The target is a bacterial DUF6883 domain-containing protein.

Target sequence: MNAEHAVIDPKKLAAYALDSTHPTGGHKARVFESALGYNPTNADVLAARIQEGVLSAPAKVLQANNYGQTMAVDMPILGVNGETAIVRTGWMYETDALVPRLTTIFVK

Starting nanobody binder, numbered sequentially along its chain: QVQLVESGGGLVQVGGSLRLSCVVSGSDFDLTTTGWYRQAPGKRREMVADILRSGTTIYAGSVKGRFTISRDNAKKTSYLQMNNVKPEDTGVYYCRLALLKSYWGQGTQVTVSS

Predicted starting complex, target first:
């Protein structure tokens, strides 16, 4: 996966992946905080670590769907608490896209 | 085998400055990433600053604009320049080095007095 220009928006990360009150993603957000100390107030730190990790970790090509090609990248992420955990990121190359879009993220 | 020795901690007045150093031996410092963490009494350890593999520096929101992380590869040393310190900056500061795994120093105490 050529992820050189993948941009991870800290505001979207805070709103979806790190919001413990989110109806569908709240439990994953709570794991991010308990395992690594990430929450909406430090989403920019998490975004920077994921952006660096996606450049160096191998991608697993997954099935295509109606919207394009999906991929997964597992990477070790250092927490603000000094702990490390494996984080799974899911990505989508929409048809003809040059830059993948982050679709899912969680601590494994 | 890998050793990290922090220095430069001590007592500093609110608004003052302090420079922490971390000298590294027993590893290939040029190939590592480096960072600083701190732990206040009764709290968990928290990230202060990190230098990523790209050379990009990242900071905790509470220290942005006041602290600067840097490194000197010739001296195998990581630095944390602490300016305009606040009482909440009090704690034990730990140097971190990572290659295949993280190595931690023993810590140096910083106490901010009013």
């Amino acid at each position: 996966m050529n992820a050189e220009h993948a941009v991870i928006d800290p505001k979207k990360l805070a709103a979806y992946a790190l919001d413990s009150t989110h109806p569908t993603g709240g439990h994953k957000a709570r794991v991010f905080e308990s395992a690594l100390g990430y929450n909406p107030t430090n989403a920019d730190v998490l975004a920077a670590r994921i952006q660096e990790g996606v450049l160096s970790a191998p991608a697993k090509v997954l099935q295509a769907n109606n919207y394009g090609q999906t991929m997964a990248v597992d990477m070790p992420i250092l927490g603000v608490n000094g702990e490390t955990a494996i984080v799974r990121t899911g990505w989508m190359y929409e048809t003809d896209a040059l830059v993948p879009r982050l679709t899912t993220i969680f601590v494994k | 085998q890998v050793q990290l020795v922090e220095s430069g901690g001590g007592l500093v007045q609110v608004g003052g400055s302090l420079r922490l150093s971390c000298v590294v031996s027993g590893s290939d410092f040029d190939l590592t990433t480096t960072g600083w963490y701190r732990q206040a009494p009764g709290k968990r350890r928290e990230m202060v600053a990190d230098i990523l593999r790209s050379g990009t520096t990242i900071y905790a929101g509470s220290v942005k604009g006041r602290f600067t992380i840097s490194r000197d590869n010739a001296k195998k040393t990581s630095y944390l320049q602490m300016n305009n310190v606040k009482p909440e900056d009090t704690g034990v500061y730990y140097c971190r080095l990572a290659l295949l795994k993280s190595y931690w120093g023993q810590g140096t105490q910083v106490t901010v007095s009013s």

All structures and binding effects here are model predictions, and experiments might show otherwise.

## Variant 1

Binder R53 in CDR2 hydrogen-bonds through its backbone to target E52, and R96 in CDR3 rests against target L78. With R to L at position 53 and R to G at 96, should we expect a tighter or a looser hold on the target?

Result: looser, by prediction. L53 keeps the backbone bond, but G96 loses L78, probably because glycine has no side chain to cover it. The starting sequence remains the working design.

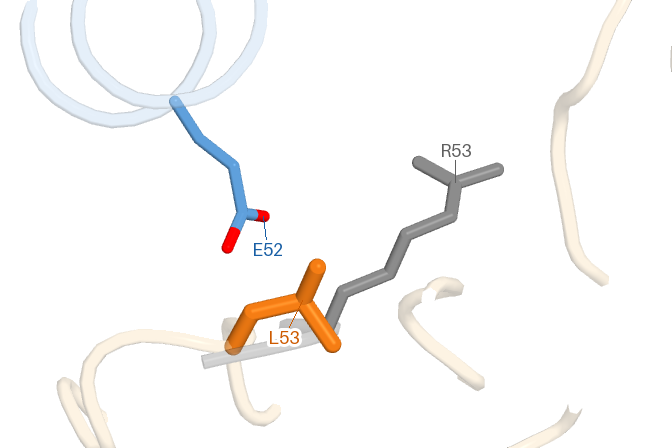
R to L at position 53 near target E52, with the old side chain gray, the new one orange and target residues blue. These views use one predicted model apiece and draw its polar contacts as dashes; the text counts only contacts that most of the models share.

## Variant 2

Binder D50 in CDR2 forms a salt bridge with target R49. Say we make D to E at position 50, plus R to I at 53, beside target E52. Gain, loss or no real change?

Result: a large predicted loss, with no reliable placement on the target. Glutamate keeps the charge but may be too long, though either replacement could be responsible.

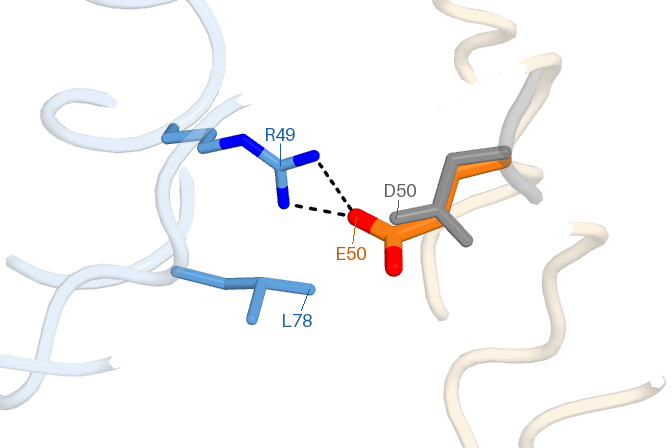
D to E at position 50, with target R49 and L78.

## Variant 3

Take T to I at positions 34 and 57, I to L at 58, and L to V at 100. Only I58, in CDR2, has a steady contact, with target R49. Does this variant gain or lose affinity?

Result: neither; predicted affinity is about unchanged, so nothing is kept. L58 touches target A48 and R49, while binder Y37 loses its hydrogen bond to the target's G79 backbone. Leucine seems a fair substitute for isoleucine.

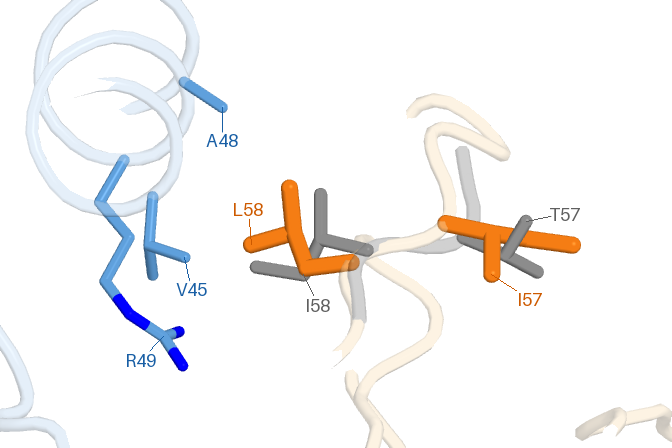
I to L at position 58 and T to I at 57, with target V45, A48 and R49.

## Variant 4

Binder R53 and I58 meet target E52 and R49, respectively. Is binding better or worse with R to M at position 53 and I to F at 58?

Result: far worse in the prediction, and the binding arrangement becomes uncertain. A lost charge or a crowding ring could explain it.

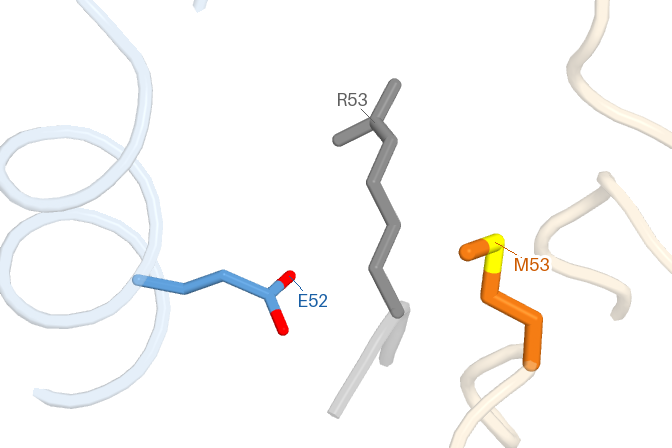
R to M at position 53, overlaid on the earlier pose beside target E52.

## Variant 5

Suppose we make D to Q at position 50 and R to L at 96, the partners of target R49 and L78. Gain or loss?

Result: a large computed loss, without a trustworthy pose. Neutral glutamine cannot form the salt bridge, a plausible cause that is not separated from the leucine's effect.

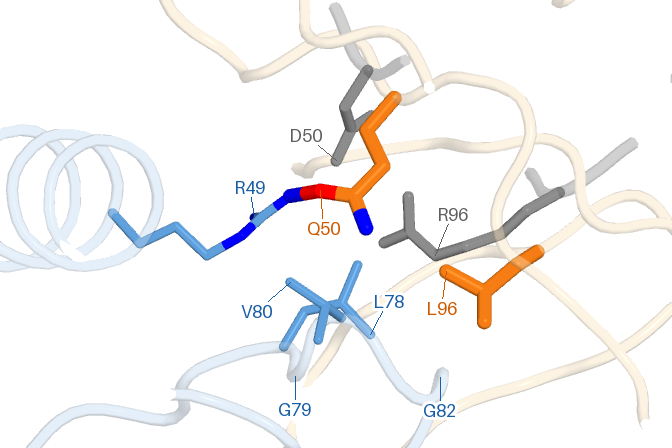
D to Q at position 50 and R to L at 96, with target R49, L78 and V80.

## Variant 6

Consider D to N at position 50, L to R at 52, R to L at 53, and I to W at 58. The old residues cover target A48, R49 and E52. Does affinity rise or fall?

Result: predicted affinity falls sharply, and no dependable complex emerges. Removing an acid and adding an arginine near target R49 may be unfavorable, as may tryptophan's bulk.

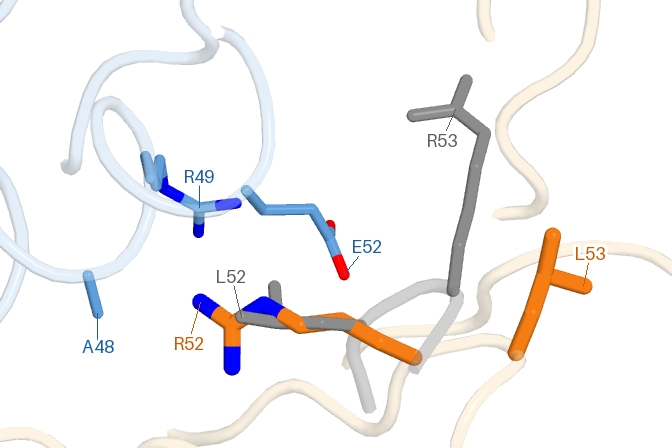
R to L at position 53 and L to R at 52, overlaid on the earlier pose with target A48, R49 and E52.

## Variant 7

Binder I58 lies against target R49, and R96 against target L78. Better or worse with I to E at position 58 and R to I at 96?

Result: predicted binding is far worse, with placement in doubt. An acid near arginine sounds attractive, but this spot may need nonpolar packing; the replacement at 96 could also be responsible.

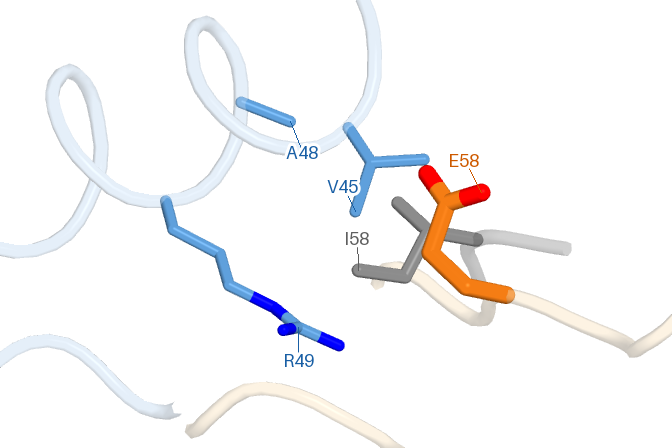
I to E at position 58, with target V45, A48 and R49.

## Variant 8

Say we combine D to N at position 50, R to K at 53, I to V at 58, and R to W at 96. The originals touch target R49, E52 and L78. Gain or loss?

Result: a large modelled loss, and no convincing pose. Asparagine resembles aspartate in shape but lacks its charge, one possible cause among several.

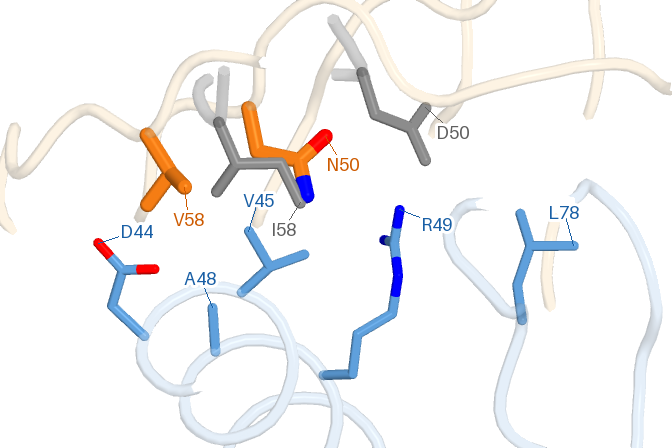
I to V at position 58 and D to N at 50, with target V45, A48 and R49.

## Variant 9

Binder D50 pairs with target R49, while L52 contacts target A48 and E52. Do D to E at position 50 and L to P at 52 raise or lower affinity?

Result: they greatly lower predicted affinity and leave the pose unresolved. Proline may distort CDR2, and glutamate may again fit poorly.

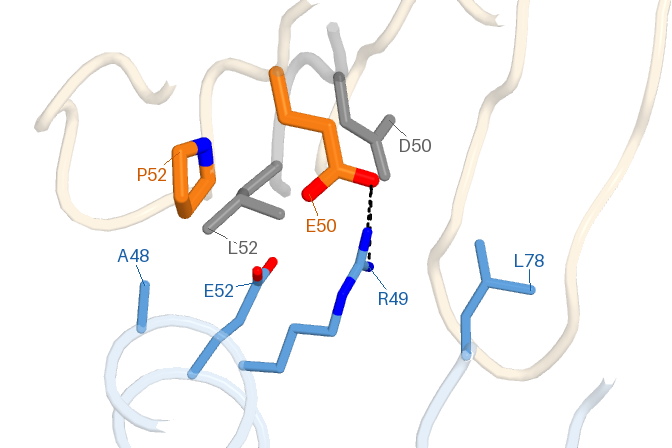
L to P at position 52 and D to E at 50, with target A48, R49 and E52.

## Variant 10

Neither binder T32 in CDR1 nor L100 in CDR3 steadily touches the target. Better or worse with T to N at position 32 and L to V at 100?

Result: better, by prediction, and this becomes the working design. Neither new residue makes a steady contact, so the contacts leave the gain unexplained.

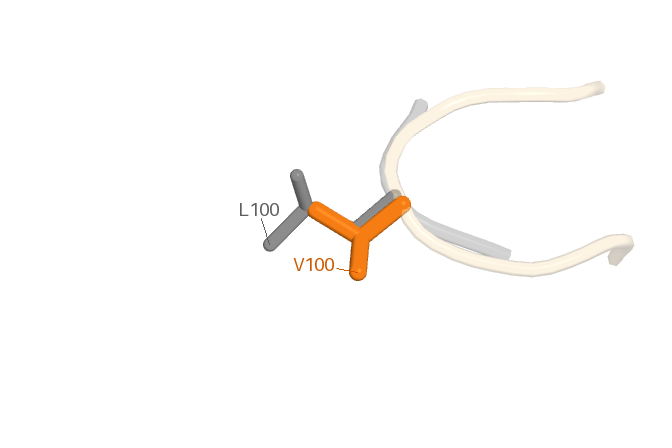
L to V at position 100, with no target residue close enough to draw.

## Variant 11

Suppose we add T to R at position 56 in CDR2 and S to A at 102 in CDR3, both without steady target contacts. Gain or loss?

Result: a predicted gain, and both are carried forward. R56 reaches target A48. A102 makes no steady contact, but binder L99 now meets target L78 and forms a backbone hydrogen bond with T84, while binder V100 meets target P76. The broader interface probably helps, though neither replacement is isolated.

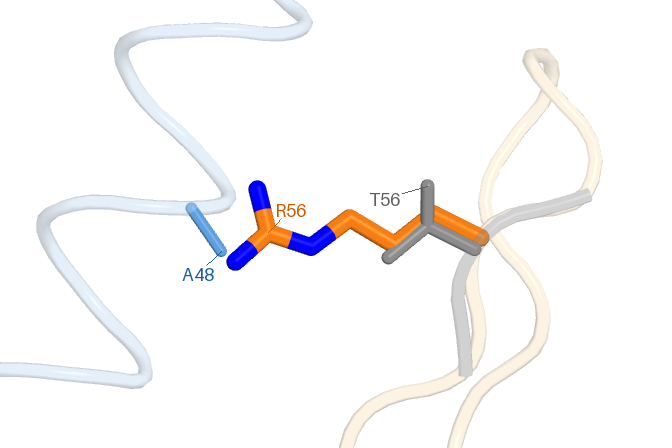
T to R at position 56, with target A48.

## Variant 12

Take L to G at position 31 and T to Q at 33 in CDR1, with A to G at 98 and K to D at 101 in CDR3. None steadily contacts the target beforehand. Does affinity rise or fall?

Result: predicted affinity rises, and all four join the working design. Only Q33 reaches the target, grazing R49 and L78. That explains little; altered loop shape may contribute.

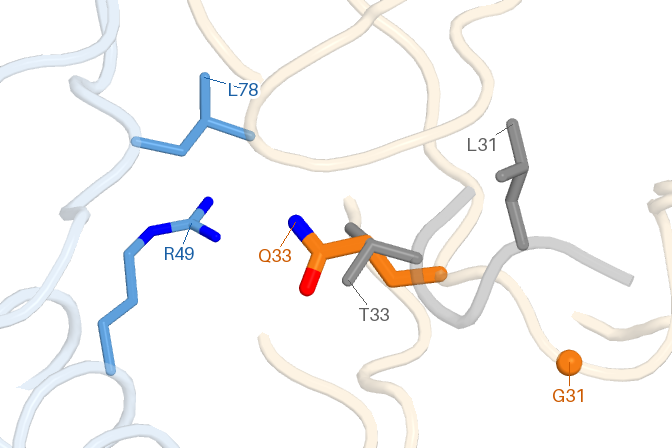
T to Q at position 33 and L to G at 31, with target R49 and L78.

## Variant 13

Binder R56 now touches target A48 and hydrogen-bonds to Q51, while I58 lies against target R49. Better or worse with R to T at position 56 and I to V at 58?

Result: neither; predicted binding is about equal, and the working design stays. T56 loses those contacts and V58 shifts to target V45, suggesting that R56 is dispensable.

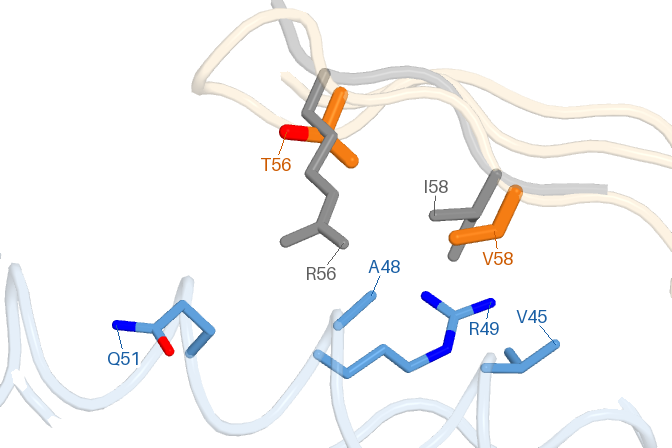
I to V at position 58 and R to T at 56, with target V45, A48, R49 and Q51.

## Variant 14

Say we pair R to T at position 56, facing target A48 and Q51, with V to T at 100, against target P76. Gain or loss?

Result: no real predicted change, so neither is adopted. T56 again lacks steady contact, while T100 still meets P76, probably because threonine shares valine's branched shape.

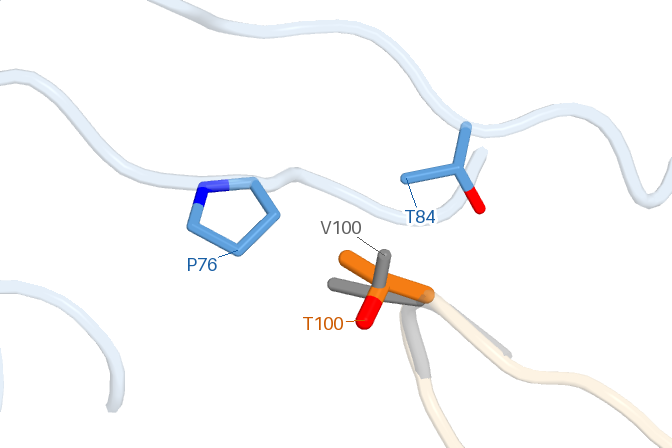
V to T at position 100, with target P76 and T84.

## Variant 15

Combine R to T at position 56, I to V at 58 and V to T at 100, whose old residues touch target A48, Q51, R49 and P76. Add T to V at 34, which has no steady contact. Does affinity rise or fall?

Result: computed affinity holds about level, and the working design stands. V58 meets target V45 and T100 keeps P76, while T56 and V34 lack steady contacts. These positions appear tolerant.

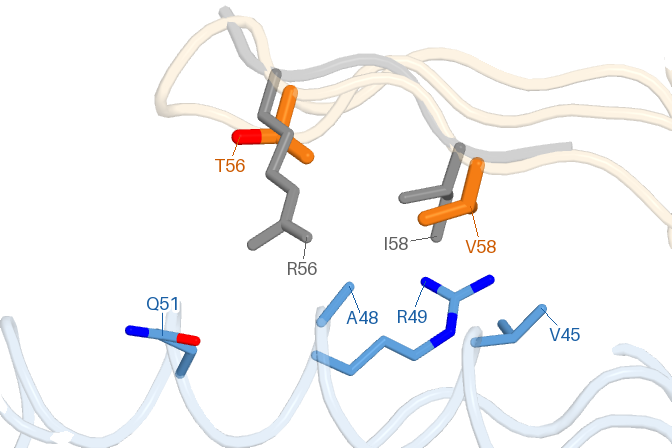
I to V at position 58 and R to T at 56, with target V45, A48, R49 and Q51.

## Variant 16

Binder L52 touches target E52, and L99 covers target P76 and L78 while its backbone bonds to T84. Better or worse with L to Y at position 52 and L to E at 99?

Result: worse, by prediction. Y52 keeps E52 and hydrogen-bonds to target R49, and binder R56 gains a salt bridge with E52. However, binder R53 and S54 lose their backbone bonds to E52, and E99 retains only the T84 bond. The new polar contacts apparently fail to offset these losses.

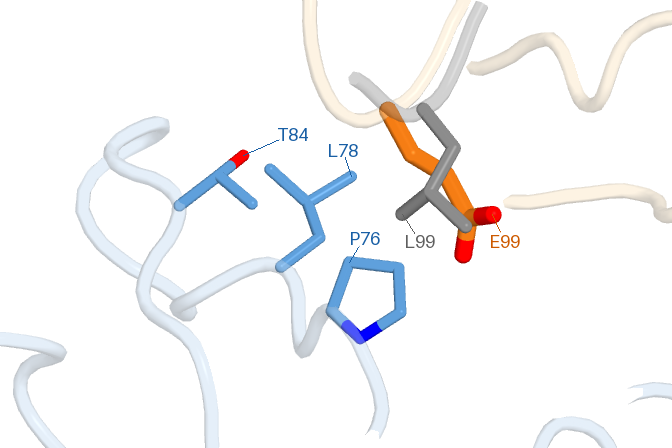
L to E at position 99, with target P76, L78 and T84.

## Variant 17

Binder N32 has no steady contact, and Q33 only brushes target R49 and L78. Suppose we make N to T at position 32 and Q to T at 33. Gain or loss?

Result: a large predicted loss. T33 grazes target E52, binder R53 trades its backbone bond to E52 for a salt bridge, and binder S54 loses its bonds there. Binder Y37 and I58 pick up target R49 and V45. Although both threonines were present at the start, in this setting they seem to shift how the binder sits.

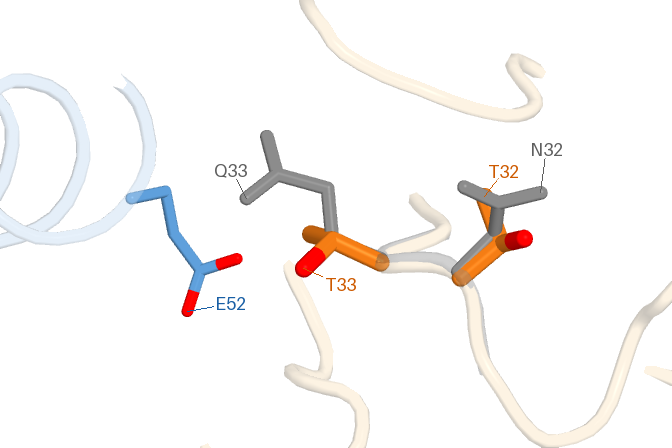
Q to T at position 33 and N to T at 32 near target E52, with the old binder overlaid on the new pose.

## Variant 18

Take Q to W at position 33, lightly touching target R49 and L78, and L to W at 99, contacting target P76, L78 and T84. Does affinity rise or fall?

Result: predicted affinity falls steeply. W33 only skims R49. W99 lies against target P76, I77 and L78 and hydrogen-bonds to the P76 backbone, but loses the T84 bond. Either ring may be too bulky.

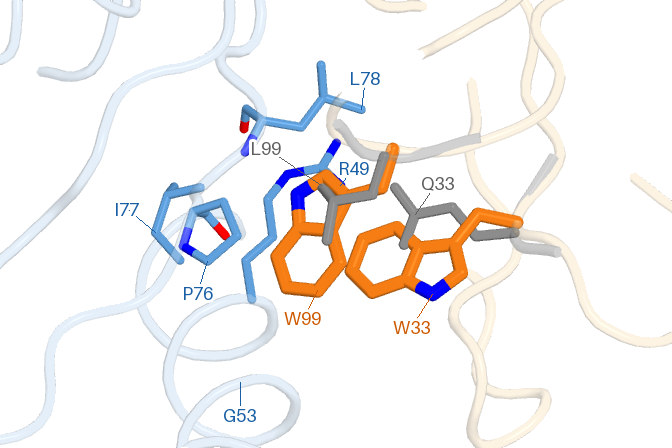
L to W at position 99 and Q to W at 33, with target R49, P76, I77 and L78.

## What the predictions favor

The best design is variant 12, which also carries the replacements from variants 10 and 11. It is predicted to bind far better than the start, with a confidently modelled interface.

Final sequence: QVQLVESGGGLVQVGGSLRLSCVVSGSDFDGNQTGWYRQAPGKRREMVADILRSGRTIYAGSVKGRFTISRDNAKKTSYLQMNNVKPEDTGVYYCRLGLVDAYWGQGTQVTVSS

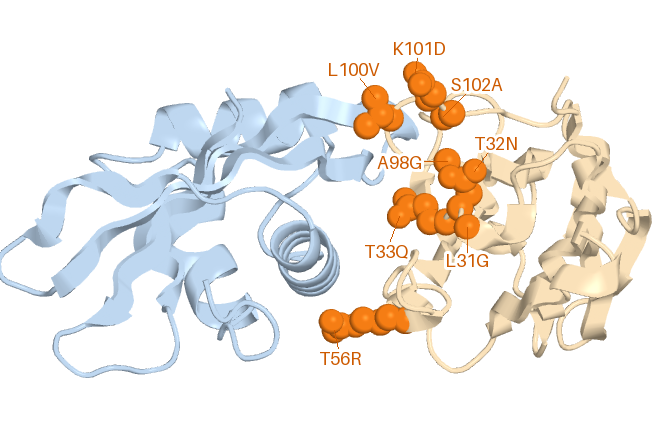
The final complex, with the target pale blue, the binder pale orange and side chains that differ from the start as orange spheres.

Along the target's helical face, the predictions favor a short acid at binder position 50 for target R49, and R53 and S54 positioned to hydrogen-bond with target E52. Position 58 suits a modest aliphatic side chain, while 56 accepts arginine or threonine.

Around target P76, L78 and T84, they favor leucine at binder position 99, valine or threonine at 100, and arginine at 96. Binder framework residues Y37, M47, K64 and W104, never varied, add contacts with target G79, V80, G82, V45 and D44. Binder N32 and Q33 are worth keeping together despite their scant contact.

Every variant altering binder D50, L52, R53, R96 or L99 is predicted to bind worse, as is every one placing an aromatic ring at 33 or 58. These replacements always come in combinations, so individual blame is uncertain, but the predictions favor avoiding them.